# Designing a minibinder against a SnoaL-like protein

The target was a SnoaL-like protein from Oryzihumus, or possibly one domain of it. The binding site consisted mainly of a strand with backbone available for pairing and one face of the helix that follows it.

Target sequence: MAQHQQTIIPPRTFDLQGFTAAVRAKDADRWSDYFDEDAEWLEFRHDQPPSHPHRMQGNIAIHAGLRSVCAGDYGMEVEDTAMSGPNVWFRLVLTRPDGSRVLEHVHLAVADNGLIHRQTDIEAWDLT

Starting minibinder, 63 residues: VTLTAKRYRLREPDEDVEYLVVTWDAETGEPVQLFVIGRNGTSIPFSLDAEDWERLRELVEPL

Structure prediction before any mutation:
């Protein structure tokens, strides 16, 4: 009977291994699927004051940006991951063919559905 | 700047283009970028201003 549907779906945990695999593979579609539909990506860029960060609102914008970055010639690596409850931290390392690097300290805030609801980055760049 | 985005498709299908994404400055309502999403998984960004958008909007429809 309908009322016996007692399935309590536990909160989903964040798939850190799948996420980092998608990043390292430059798989923009799989990477973007970890973001909630209404997720935001806030960036504190190296050439902008912290009072004026860059923000992408919604998965559509995030997905398009990830496809663009993943189409570039950057090598991508994830370092020093940590997870505690709904929080994930790591260093994202982008390496250009000439060896110059972009480092990003990343914080992910994960929602109860196991998807990222907010990403915050702080960038540092090699300027060669 | 805060960017939002919407998806569009070409009214006349293209062999290489799956769909388009236009981003907007959320405060001004001005268009900012066009991403051309290829069927091969690529995303090619272009700057997009209001004049460009007025021409583009006749060629696309919302998804």
């Amino acid at each position: 009977m309908a009322q016996h549907q007692q399935t309590i779906i536990p909160p989903r945990t964040f798939d850190l291994q799948g996420f980092t695999a998608a990043v390292r593979a430059k798989d923009a579609d799989r990477w973007s699927d970890y973001f909630d539909e209404d997720a935001e990506w806030l960036e504190f860029r190296h050439d902008q004051p912290p009072s004026h960060p860059h923000r992408m609102q919604g998965n559509i914008a995030i997905h398009a940006g990830l496809r663009s970055v993943c189409a570039g010639d950057y090598g991508m690596e994830v370092e020093d991951t940590a997870m505690s409850g709904p929080n994930v931290w790591f260093r994202l390392v982008l390496t250009r063919p000439d060896g110059s690097r972009v480092l990003e300290h990343v914080h992910l805030a994960v929602a109860d559905n196991g998807l990222i609801h907010r990403q915050t980055d702080i960038e540092a760049w090699d300027l060669t | 700047v805060t960017l939002t985005a919407k998806r569009y498709r070409l009214r006349e299908p293209d062999e290489d283009v799956e769909y388009l994404v236009v981003t907007w400055d959320a405060e001004t309502g001005e268009p900012v970028q066009l991403f051309v999403i290829g069927r091969n998984g690529t995303s090619i960004p272009f700057s997009l201003d209001a004049e460009d958008w007025e021409r583009l909007r006749e060629l696309v429809e919302p998804l």

In the starting model, the binder's first strand paired with the target backbone through P53, R55 and Q57, then reached the helix at I60 and A61. Side chains from three more binder strands covered the helix from I60 to S68. All structures and binding effects described here were computed, and none was measured. Each candidate was made from the best design so far and compared with it.

## The first strand and the target helix

The first candidate carried R7Q, replacing a binder arginine that lay against target I60. Computed binding went down sharply, and the model could no longer place the binder reliably. Glutamine is shorter and uncharged, so arginine's reach or charge may have mattered.

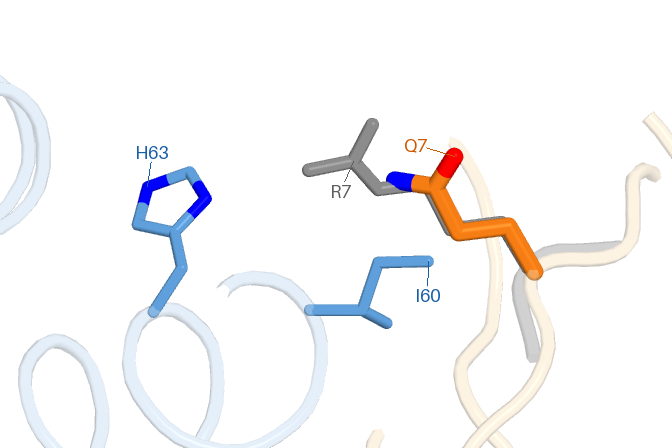
R7Q beside target I60 and H63, with the old side chain gray, the new one orange and target residues blue. Only one of the repeated predictions is pictured each time, with dashes for its possible hydrogen bonds; the description keeps to bonds found in a majority of the models.

Next came A5V with I37H. Binder A5 had nestled against target I60 and A61, and binder I37 against target R67. The pair scored far below the starting design and gave no dependable pose. Valine might have crowded the helix, or histidine made a poor partner for arginine, but the effects could not be separated.

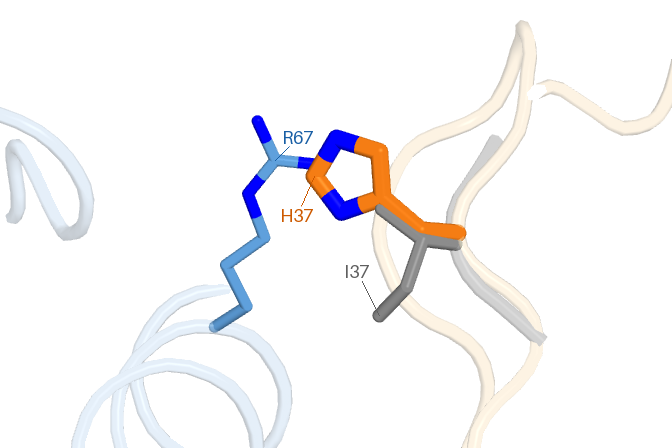
I37H near target R67, with the variant laid onto the earlier design's pose.

R7P again replaced the arginine touching target I60. The calculation strongly disfavored it and found no convincing complex. Besides losing the long side chain, proline lacks a backbone NH and tends to disrupt strands.

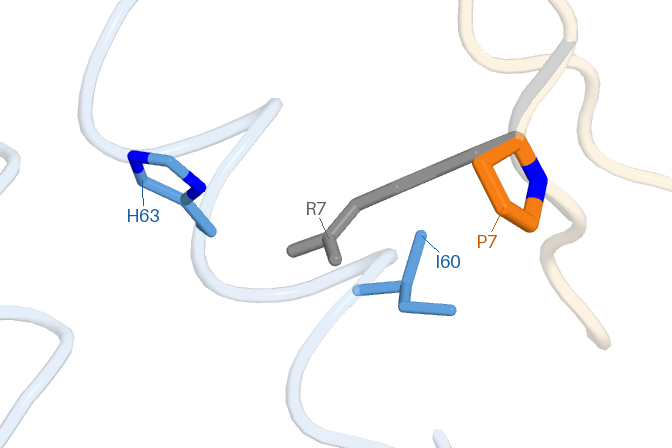
R7P near target I60 and H63, superposed on the earlier design's pose.

L3A shortened a binder residue whose backbone hydrogen-bonded to target R55 and Q57. The modelled interface deteriorated badly, leaving the pose uncertain. Alanine can make the same backbone bonds, so leucine's side chain probably helped support the paired strand.

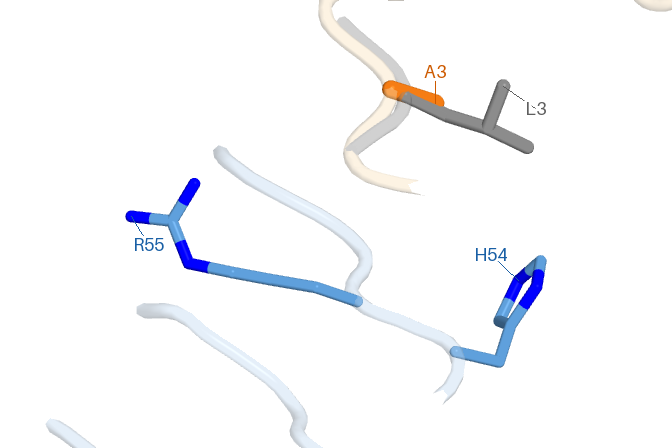
L3A beside target H54 and R55.

R7L put a purely hydrophobic residue in place of the arginine against target I60. It scored far below the starting design, with no reliable placement. Leucine is a natural partner for isoleucine, which suggested that position 7 needed more than nonpolar contact, perhaps length and a charged tip.

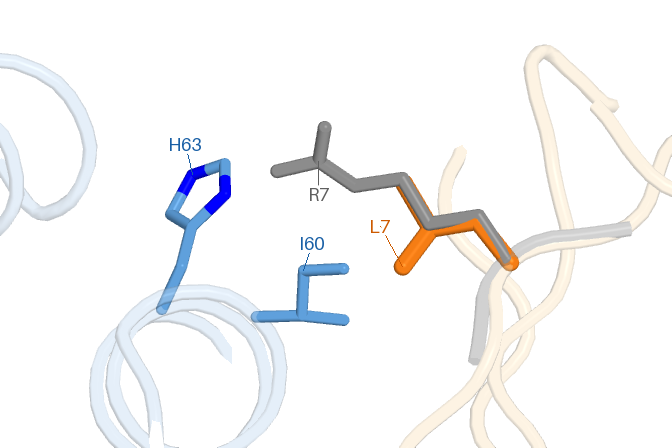
R7L near target I60 and H63, overlaid on the earlier design's pose.

## The surface around target R67 and S68

P45A replaced a proline in the binder's fourth strand that rested on target S68. Computed binding was essentially unchanged, and the starting design was kept. Alanine only grazed S68. Binder S43 lost its packing on S68 and its hydrogen bond to the target A64 backbone, while the binder G41 backbone gained a bond to target R67. These shifts may have balanced out.

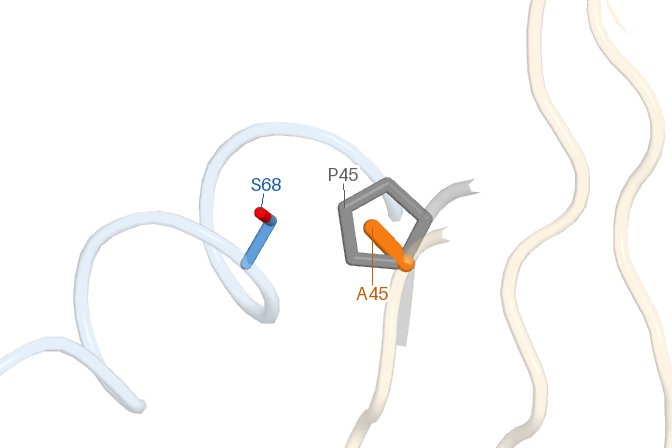
P45A beside target S68.

S43D changed the serine that bonded to the target A64 backbone and touched R67 and S68. The modelled interface improved, making this the best design so far. Aspartate gave up the A64 bond but stayed against R67 and formed a salt bridge with it, the likeliest source of the gain. Elsewhere, binder V1 settled on target H54, and binder R7 and G41 hydrogen-bonded to target H63 and R67 respectively. Binder V21 eased away from target I60 and A64.

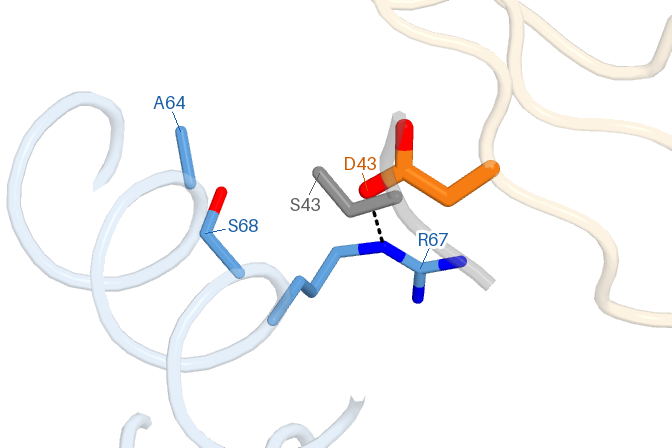
S43D with target A64, R67 and S68.

On that background, I37T replaced the isoleucine packed against target R67. Computed binding fell steeply. Threonine hardly reached R67, and the bond from binder R7 to target H63 disappeared. Threonine keeps the β-branch but is smaller and more polar, so it probably offered too little cover for arginine's aliphatic stem.

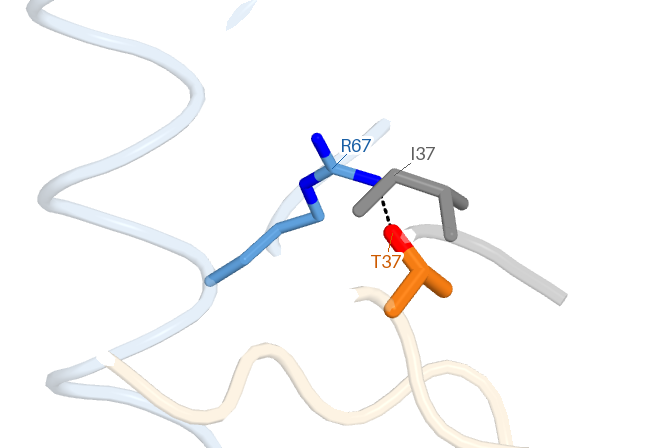
I37T beside target R67.

## The strand pairing and the face around target I60 and H63

K6W replaced a binder lysine that only brushed target I60. It was disfavored by the calculation. Tryptophan made no closer contact, and although binder V21 regained I60, the hydrogen bonds from binder R7 and G41 were lost. The large ring may have shifted the binder without adding useful packing.

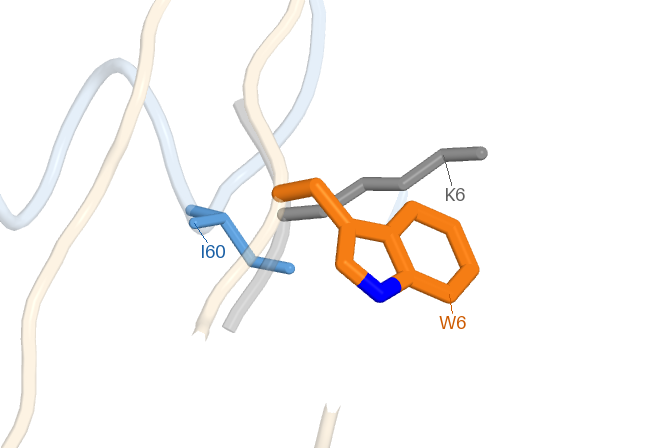
K6W near target I60.

One candidate combined L3M, in the strand paired with target R55 and Q57, with D43Y, at the salt bridge to target R67. It scored far below the best design so far and had no trustworthy pose. Tyrosine removed the negative charge and methionine exchanged a branched side chain for a flexible one, and either could have been responsible.

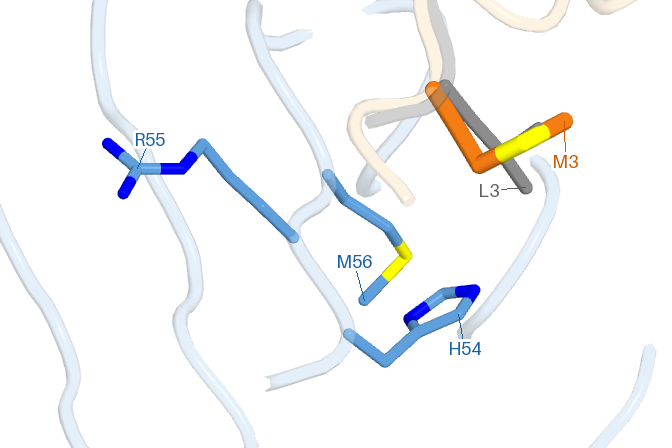
L3M with target H54, R55 and M56.

A5I enlarged the alanine tucked against target I60 and A61. The modelled interface deteriorated severely, and no clear binding arrangement emerged. The binder strand ran close to the start of the helix here, probably leaving little room beyond a methyl group.

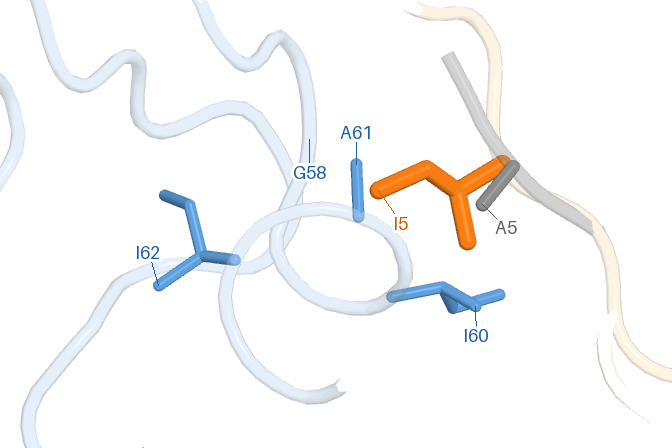
A5I among target G58, I60, A61 and I62, laid onto the earlier design's pose.

Y19I replaced a tyrosine on the binder's second strand that lightly touched target H63 and R67. Computed binding went down. Isoleucine made no consistent target contact, and binder R7 again lost its bond to H63. The tyrosine may have both reached the helix and helped position that arginine.

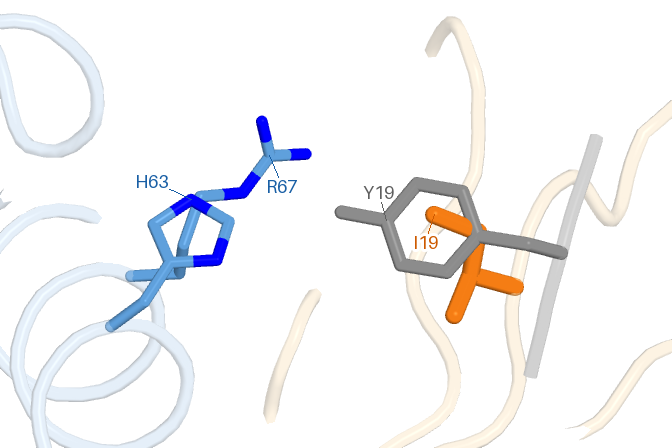
Y19I near target H63 and R67.

## The helix face around target A64 and its neighboring strand

V21L and P45M were introduced together. By then binder V21 only skimmed target I60 and A64, and binder P45 had no lasting contact. The calculation favored the pair, and it became the best design so far. Leucine packed on A64, methionine lightly touched target S68, and binder F35 regained S68. The longer side chains plausibly closed gaps over the helix, though neither could be credited alone.

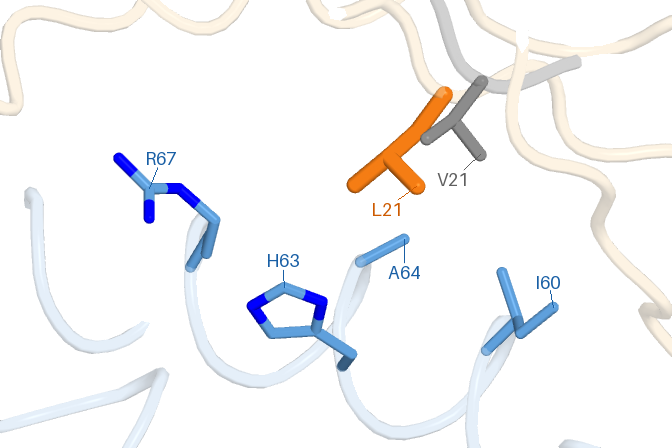
V21L with target I60, H63, A64 and R67.

T2A trimmed the binder threonine lying against target R55. Computed binding dropped a long way. Alanine still packed on R55, so the contacts did not explain the loss. Threonine's stronger preference for strands may have helped keep this end ready for pairing.

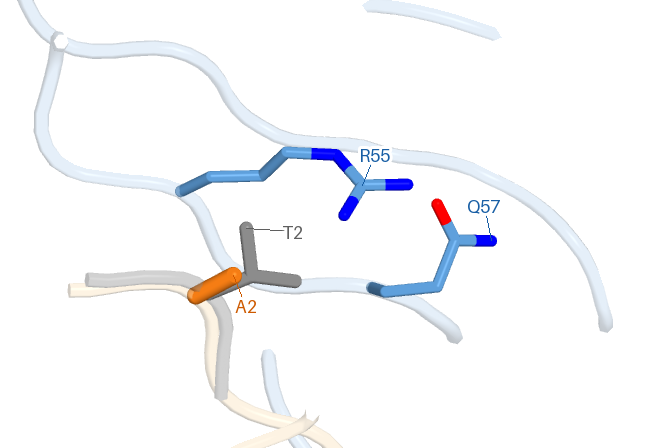
T2A beside target R55 and Q57.

A5E came with Y19F. Binder A5 had sat against target I60 and A61, while binder Y19 grazed target D29, H63 and R67. The combination was heavily disfavored by the calculation and could not be placed with confidence. A large, charged residue at position 5 fitted the crowding suspected earlier, but losing the tyrosine hydroxyl might also have contributed.

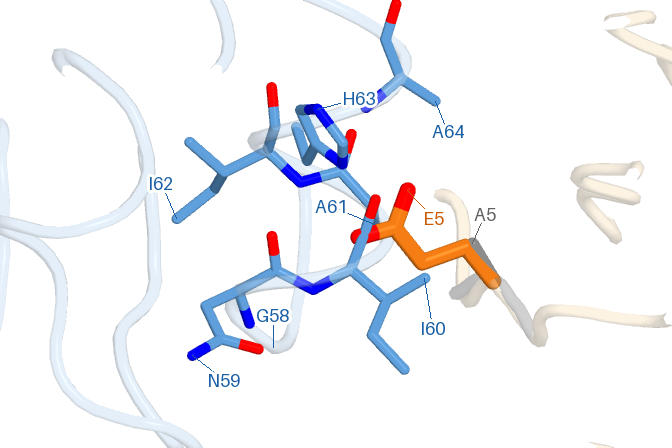
A5E beside target residues G58 through A64, superposed on the earlier design's pose.

Another candidate paired A5I, against target I60 and A61, with F35Y, where the binder's phenylalanine covered target A64 and S68. It scored far below the best design so far, without a settled pose. A5I alone had already had that effect, so little could be learned about tyrosine.

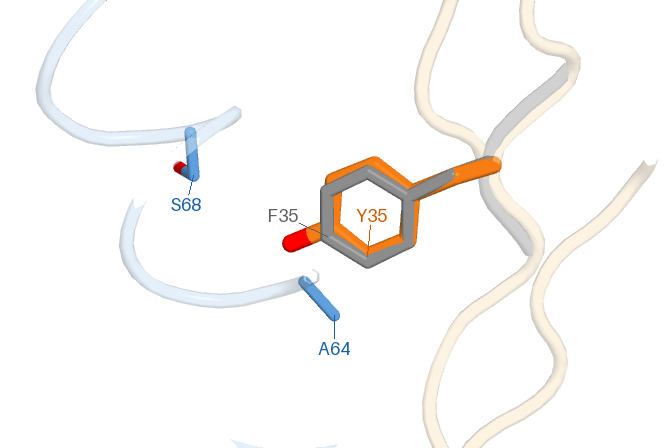
F35Y near target A64 and S68, overlaid on the earlier design's pose.

L21A cut back the binder leucine resting on target A64. The modelled interface deteriorated greatly. Alanine scarcely touched A64, and binder I37 lost its packing on target R67. With alanine too short and valine marginal, position 21 appeared to need leucine's reach to meet so small a target residue.

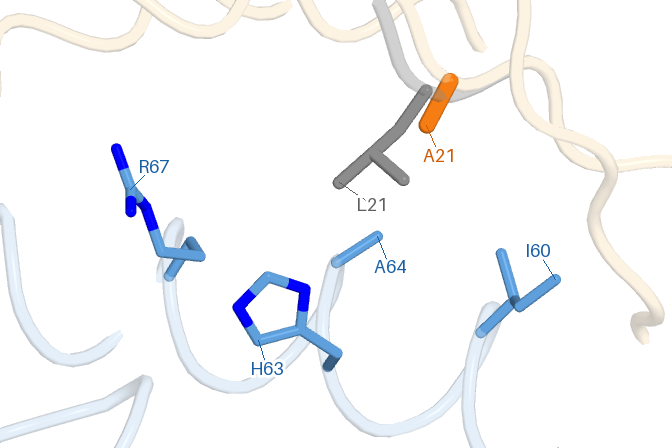
L21A with target I60, H63, A64 and R67.

F35Q exchanged the ring covering target A64 and S68 for an amide. Computed binding went up greatly, and the substitution was kept. Glutamine no longer packed on S68 but still lay against A64, and it hydrogen-bonded to that residue's backbone. It probably supplied a polar partner that phenylalanine could not, at the same target residue binder S43 had once bonded to.

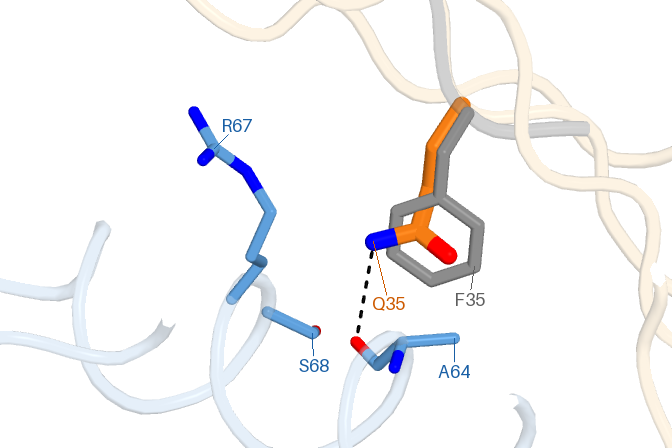
F35Q with target A64, R67 and S68.

## The whole interface

The best design overall carried V21L, F35Q, S43D and P45M. It scored far above the starting design, and its interface was predicted with confidence.

Final sequence: VTLTAKRYRLREPDEDVEYLLVTWDAETGEPVQLQVIGRNGTDIMFSLDAEDWERLRELVEPL

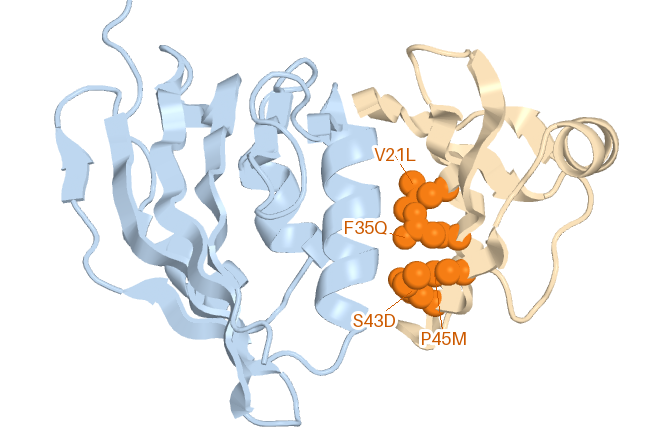
The final complex, with the target pale blue, the binder pale orange and side chains that differ from the start as orange spheres.

The predictions favored a binder that paired its first strand with the backbone of target R55 and Q57, keeping T2 against target R55 and L3 against target H54. Where that strand met the helix, they favored tiny A5 against target I60 and A61, and long, charged R7 lying on I60 and bonding to H63, with aromatic Y19 also on H63.

Farther along the helix, the calculation preferred both packing and polar partners. Target A64 took hydrophobic L21 on its surface and a hydrogen bond from Q35 to its backbone. Target R67 took hydrophobic I37 alongside and acidic D43 for its charge. Position 45, by target S68, seemed more tolerant.

The changes to avoid, on these predictions, were enlarging position 5, replacing R7, shrinking positions 2, 3, 21 or 37, removing the ring at 19, and putting tryptophan at 6.